This site asks an antibody to cover a patch of small and nonpolar side chains on beta strands while accommodating the charges around it, mostly aspartate and glutamate with some arginine and lysine. The target is annotated as protein export cytoplasm protein SecA ATPase RNA helicase from Alphaproteobacteria, and the sequence may be a single domain.

Target: MCKGQAVATALISDDDRTRVTRFDFAPGSETGWHVHEYDYVIVTLTDCSMKMREPGDVEKETLIPAGTVYRRDKGIEHNVINAGASQMSFVEIELLE

Starting antibody Fv: VH: QVQLQQSGPRLVRPSQTLSLTCAISGDSVSNSNYAWSWIRQSPSRGLEWLGRTSILRETENYYAVSVKSRITVNPDTSRNQFTLQLNSVTPEDTALYYCARGINHLLRVYGFDYWGQGTLVTVSS VL: QSALTQPASVSGSPGQSITISCTGTSSDYKKLDGVSWYQQHPDKAPKVLLYDVNKRPSGVSSRFSGSKSGNTASLTISGLQAEDQADYHCSSIDKRLRIVFGGGTKLTVL

Here is the predicted structure of the unmutated complex.
């Protein structure tokens, strides 16, 4: 994991049921490869121009408006990249059960 | 050639503050690929992680529950070092203290690849 | 809480393979996350052998390998040598992103 890494900020870190993290991406920055261990909810804080790399050389691009809320299941493996020219930010709410 | 050099007192009286410094060469305390930690070791507790740098902001998941009410870990970018302050020490804080560089990814520290030389701190009157 | 259990001691003869276990003790460790292993000789700082389960830093012998299954991680040392006699520590990330260490394992080479 080298240059251009997204910045992660812990918003809620001592709750038994959730873990809440804010992610901030400068243009071109990325999470790096990771696997989600928990189901999670995303709330976008900005318009998000995302490029997502997945196993098998799969690459997807999408534009998600600010204020969008959606849920993803655990087990997803990907690298998330800010494909836009502006800062991209969202909140990730992990359901720890 | 990353090197971590520790300094600080080896004897501290009960109720005082334990202060240790870890100077970094070959890397920057501001490098977000790493988290800079304090770890102590004693016969009764083994290795015990105490806390990590709060480069962006202070959060509770930067300190171990057992010490979080008494501990501060601070980076110093101008001197390229980070410090431990542990308030209100008791003899139970007697331990060998290490600073260490943690491999950081999205707030997860996956391991400590460089360690300081260790400072044995005794808390007694 | 230390939620990681290691055997207190293990022993082996030169040339043998041995395995040291590290087991999570609660539901907070359903999947041991970010497991790392350290070798510590007397009066020395710990030295990383493996991080993130099975990743070996440059300069660490390929005789050291790691694996994980469920809530148990394992360090395997093949071709045991006298200089492998040391304490071995495991570490993991808890679900609140704090670091925990196991109690340590003393390896004796007979």

Numbering runs sequentially along each chain and follows no antibody scheme. All structures and binding effects are computational predictions, with no measurement to confirm them. Each variant is compared with the parent sequence, the best design at that point.

The first variant combines heavy-chain p.Asn61Asp and p.His105Ala. Asn61, in CDR-H2, rests against target Ser13, while His105, in CDR-H3, touches target Met1 and Gly32 and hydrogen-bonds to the target Thr31 backbone. The pair ranks worse. Neither new residue can be placed reliably, so losing the histidine contacts and adding a negative charge both remain possible causes.

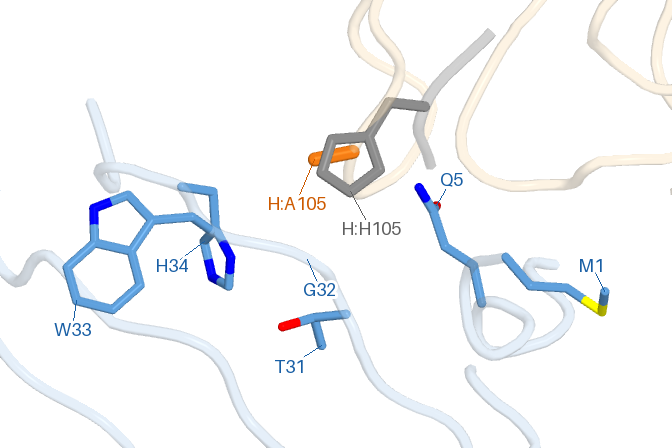
Heavy-chain p.His105Ala with target Met1, Thr31 and Gly32, showing the old side chain in gray, the new one in orange and target residues in blue. Only one of the repeated predictions is pictured each time, with dashes for its possible hydrogen bonds; the text counts only contacts that most of the models share.

Light-chain p.Asp33Phe replaces a CDR-L1 carboxylate lying close to that of target Glu37. The predicted effect is positive, and the change enters the parent sequence. The ring lies against Glu37, and heavy-chain Arg108 gains a salt bridge to target Glu94. Exchanging charge repulsion for packing probably accounts for the gain.

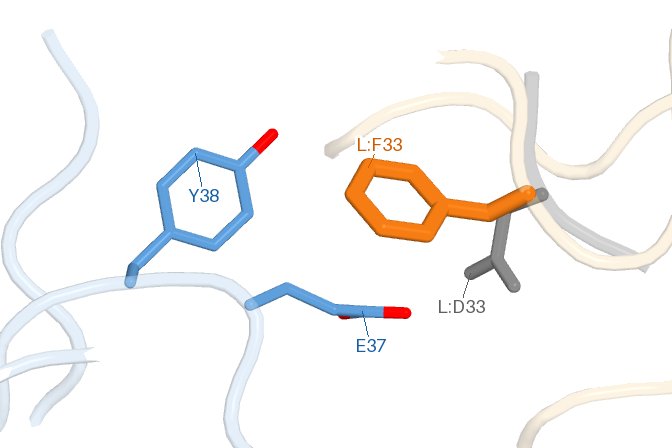
Light-chain p.Asp33Phe with target Glu37 and Tyr38.

Heavy-chain p.His105Tyr and p.Leu107Pro alter CDR-H3, where the histidine meets target Thr31 and Gly32 and the leucine covers target Ala8 and Ala10. This variant scores far below the parent sequence. Its binding geometry is uncertain. Proline may distort the loop or tyrosine may crowd it, but their effects cannot be separated.

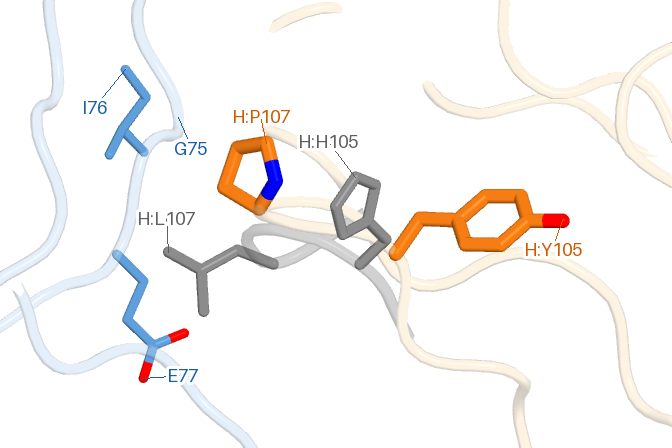
Heavy-chain p.His105Tyr and p.Leu107Pro, with the parent overlaid on the variant's pose, beside target Gly75, Ile76 and Glu77.

Heavy-chain p.Glu58Tyr in CDR-H2 comes with light-chain p.Ile93Arg in CDR-L3. Neither original residue touches the target consistently. The modelled interaction gets much stronger, and both changes are kept. Tyr58 leans on target Thr9, and Arg93 forms a salt bridge with target Glu37. Heavy-chain Arg108 adds packing against Glu37 and a hydrogen bond to the target Val35 backbone, and light-chain Phe33 reaches target Tyr38, although heavy-chain Leu56 leaves target Val7. Added aromatic contact and better charge pairing could each contribute.

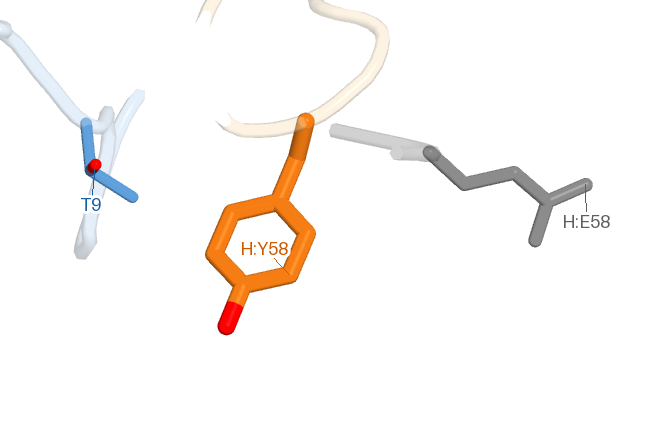
Heavy-chain p.Glu58Tyr beside target Thr9, with the parent overlaid on the variant's pose.

Heavy-chain p.Leu106Ile reshapes a CDR-H3 side chain nestled among target Phe23, Thr31 and His34. It is predicted to diminish binding. Isoleucine keeps Phe23 and Thr31 but misses His34. Leucine and isoleucine are isomers that differ in where they branch, so shape appears to matter here beyond hydrophobicity.

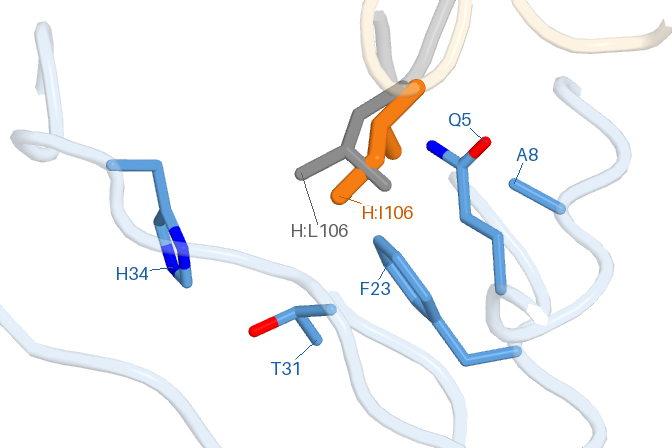
Heavy-chain p.Leu106Ile with target Phe23, Thr31 and His34.

Heavy-chain p.Asn104Leu affects a CDR-H3 residue with no persistent target contact. The variant ranks better and becomes the parent sequence. Leucine makes no lasting contact either, so the contacts do not explain the gain.

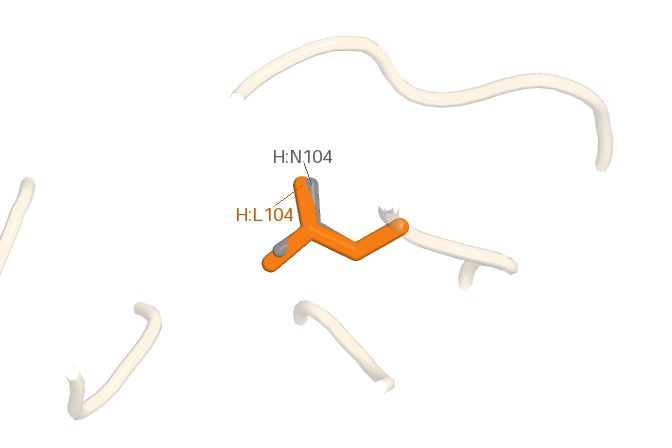
Heavy-chain p.Asn104Leu, with no target residue near enough to draw.

Heavy-chain p.His105Thr and p.Leu106Val shorten adjacent side chains. His105 at this stage hydrogen-bonds to target Gln5 and the Thr31 backbone and touches Gly32, while Leu106 meets target Phe23, Thr31 and His34. The predicted effect is strongly negative. Threonine only grazes the target, valine misses His34, and heavy-chain Glu60 loses its hydrogen bond to target Ala10. These short, beta-branched residues probably lack the necessary reach.

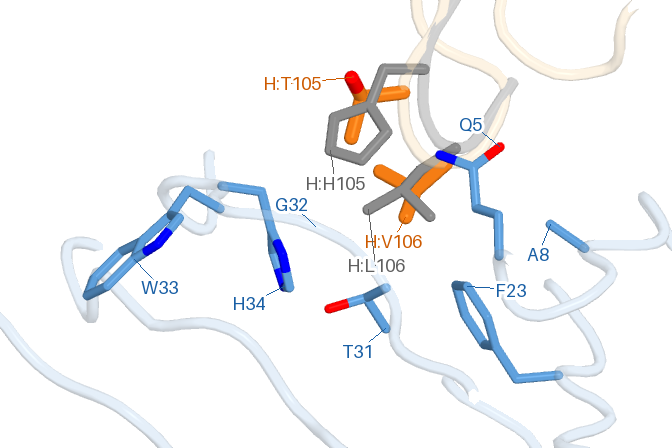
Heavy-chain p.His105Thr and p.Leu106Val with target Gln5, Phe23, Thr31 and His34.

Heavy-chain p.Arg57Lys and light-chain p.Lys95Arg both preserve charge. Arg57, in CDR-H2, forms a salt bridge with target Asp24. Lys95, in CDR-L3, touches target Asp16 and Leu96 and has backbone-mediated hydrogen bonds with target Asp16 and Arg19. The variant scores below the parent sequence. Arg95 retains those bonds and adds target Tyr38 and Glu97, but Lys57 disengages, and heavy-chain Glu60 loses its bond. The missing Asp24 bridge may outweigh the additions, though neither change is tested alone.

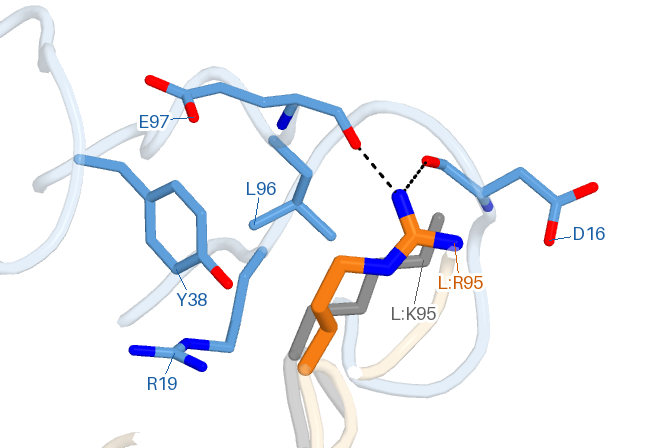
Light-chain p.Lys95Arg with target Asp16, Arg19, Tyr38, Leu96 and Glu97.

Heavy-chain p.Glu60Thr replaces the CDR-H2 residue that hydrogen-bonds to the target Ala10 backbone. The predicted effect is roughly neutral, and the parent sequence stays. Threonine finds no steady partner, while light-chain Lys95 gains a bond to the target Glu97 backbone. Either the Ala10 bond contributes little or the new one offsets its loss.

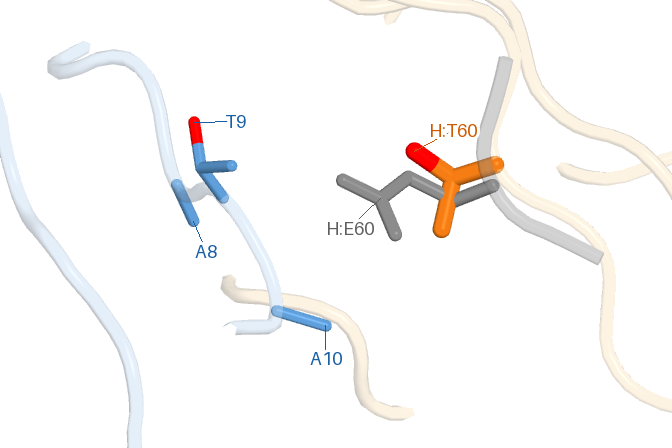
Heavy-chain p.Glu60Thr with target Ala8, Thr9 and Ala10.

Heavy-chain p.Leu107Pro is next paired with light-chain p.Phe33Tyr. The leucine covers target Ala8, Ala10 and Thr21, and the phenylalanine lies against target Glu37 and Tyr38. The variant ranks far worse, and its pose is unreliable. Both variants containing Pro107 behave this way, which casts suspicion on proline's restricted backbone and leaves the effect of Tyr33 unknown.

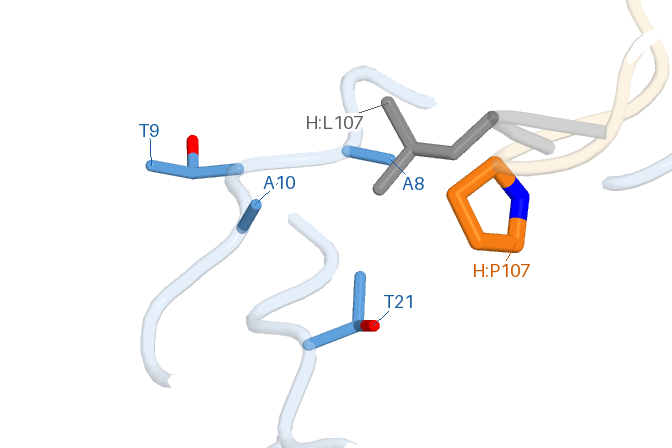
Heavy-chain p.Leu107Pro with target Ala8, Ala10 and Thr21.

Heavy-chain p.Leu106Trp and light-chain p.Leu97Tyr enlarge two leucines, the first beside target Phe23, Thr31 and His34, the second in CDR-L3 against target Arg19. The modelled interaction gets much weaker. Both residues keep their partners, with tryptophan adding target Ala8 and tyrosine adding target Ser13 and a hydrogen bond to Arg19. However, heavy-chain His105, Leu107 and Arg108 lose contact with target Gly32, Ala8 and Val35, respectively, and light-chain Arg93 now sits near the positive Arg19. The extra bulk seems to displace its neighbours.

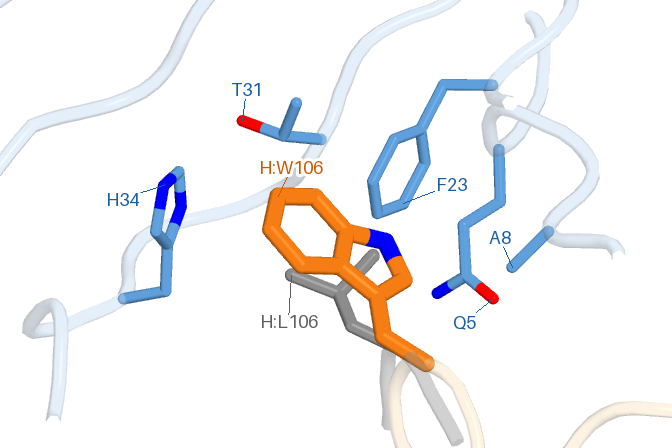
Heavy-chain p.Leu106Trp with target Ala8, Phe23, Thr31 and His34.

Light-chain p.Leu97Trp changes only the leucine against target Arg19. It is predicted to diminish binding. Tryptophan spreads over target Ala10, Ser13 and Arg19, while heavy-chain framework residue Tyr62 loses Ser13. A large ring here may compete for surface the antibody already covers.

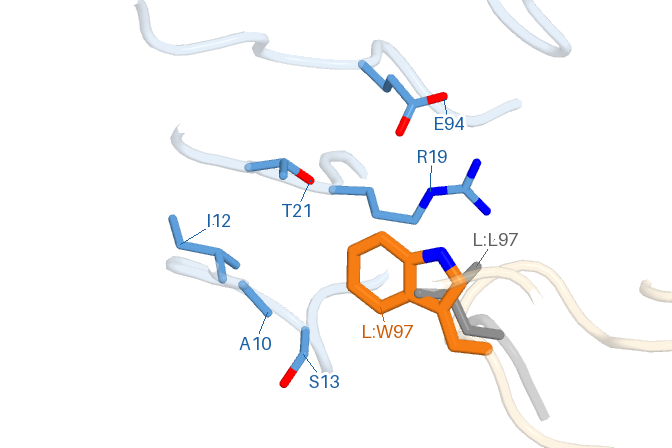
Light-chain p.Leu97Trp with target Ala10, Ser13 and Arg19.

Light-chain p.Phe33His and p.Arg93Asn replace the ring against target Glu37 and Tyr38 and the salt-bridge partner of Glu37. The pair scores far below the parent sequence. Histidine hydrogen-bonds to Glu37 but leaves Tyr38, and asparagine has no stable contact. Heavy-chain Glu60, Tyr62 and Arg108 also lose contacts. A hydrogen bond probably cannot replace the combined charge pairing and packing.

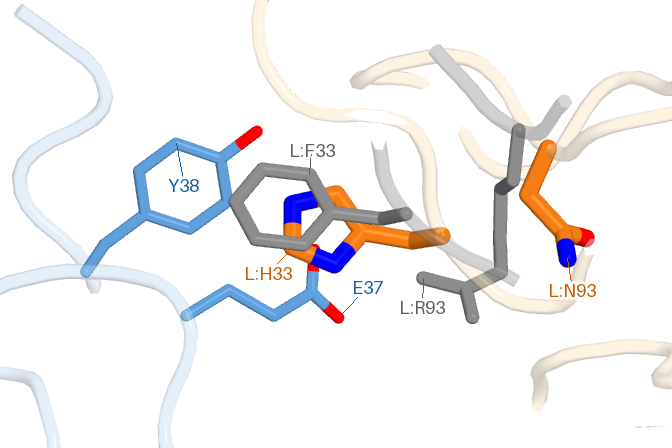
Light-chain p.Phe33His and p.Arg93Asn with target Glu37 and Tyr38.

Heavy-chain p.Leu106Pro accompanies light-chain p.Lys31His. The leucine contacts target Phe23, Thr31 and His34, and the CDR-L1 lysine lies near the like charge of target Lys74. The predicted effect is negative. Proline touches target Ala8 and Phe23 but gives up Thr31 and His34, while histidine hydrogen-bonds to target Glu97. The lost packing plausibly outweighs any relief of repulsion.

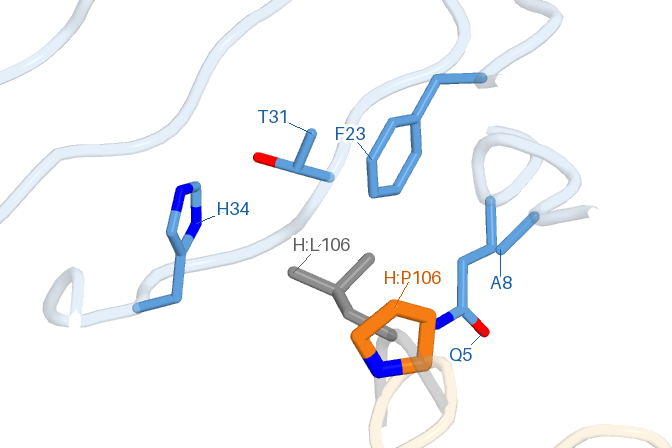
Heavy-chain p.Leu106Pro with target Ala8, Phe23, Thr31 and His34.

Light-chain p.Phe33Leu and p.Arg96Leu replace the ring on target Glu37 and Tyr38 and a CDR-L3 arginine that forms salt bridges with target Asp14 and Asp16. The variant ranks about level with the parent sequence and is not adopted. Leu33 keeps Glu37, while the other new leucine only brushes the target. Light-chain Lys95 gains a bridge to Asp16 and contact with Tyr38, which may compensate, although heavy-chain Arg108 loses its bridge to target Glu94.

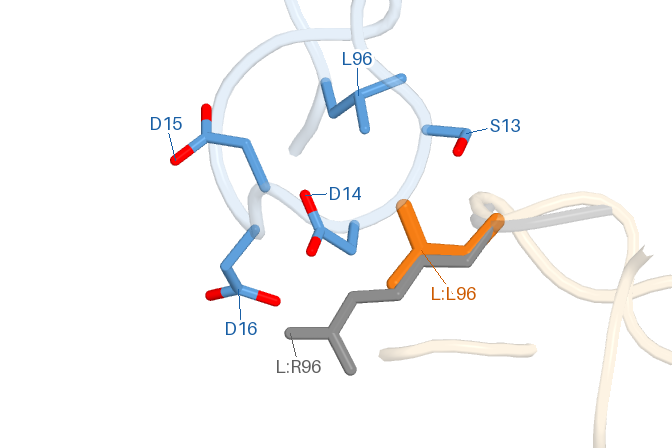
Light-chain p.Arg96Leu with target Ser13, Asp14, Asp15 and Asp16.

The best design carries heavy-chain p.Glu58Tyr and p.Asn104Leu with light-chain p.Asp33Phe and p.Ile93Arg. It ranks far better than the starting antibody, and its interface is predicted with confidence.

Final design: VH: QVQLQQSGPRLVRPSQTLSLTCAISGDSVSNSNYAWSWIRQSPSRGLEWLGRTSILRYTENYYAVSVKSRITVNPDTSRNQFTLQLNSVTPEDTALYYCARGILHLLRVYGFDYWGQGTLVTVSS VL: QSALTQPASVSGSPGQSITISCTGTSSDYKKLFGVSWYQQHPDKAPKVLLYDVNKRPSGVSSRFSGSKSGNTASLTISGLQAEDQADYHCSSRDKRLRIVFGGGTKLTVL

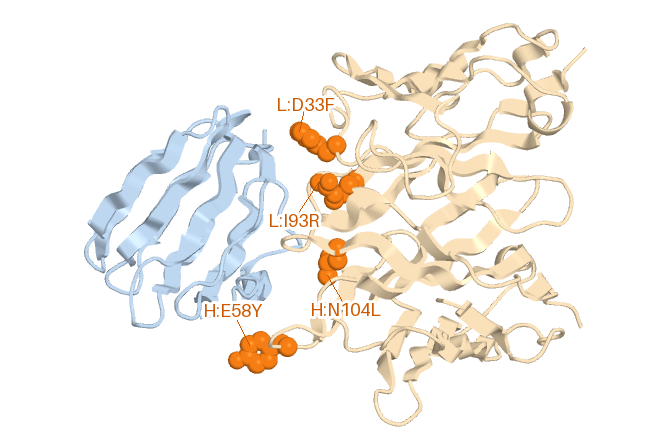
The final complex, with the target pale blue, the antibody pale orange and side chains that differ from the start as orange spheres.

The predictions favor a closely fitted CDR-H3: heavy-chain His105 bonding to the target Thr31 backbone, Leu106 among target Phe23, Thr31 and His34, and Leu107 over target Ala8, Ala10 and Thr21. Leucine is also preferred to asparagine at heavy-chain 104, for unclear reasons. Around target Glu37, they favor a nonpolar side chain at light-chain 33 and arginines at light-chain 93 and heavy-chain 108. Heavy-chain Arg57 against target Asp24 and Tyr58 against target Thr9 look worth keeping, though their support, like that for light-chain Arg93, comes from paired changes, and Arg108 is never varied. Heavy-chain 60 and possibly light-chain 96 tolerate substitution.

The predictions argue against aspartate at light-chain 33, proline or beta-branched replacements within heavy-chain 105 to 107, and large aromatics at heavy-chain 106 or light-chain 97. On this surface, a side chain that touches more of the target can still weaken predicted binding, apparently by costing its neighbours their contacts.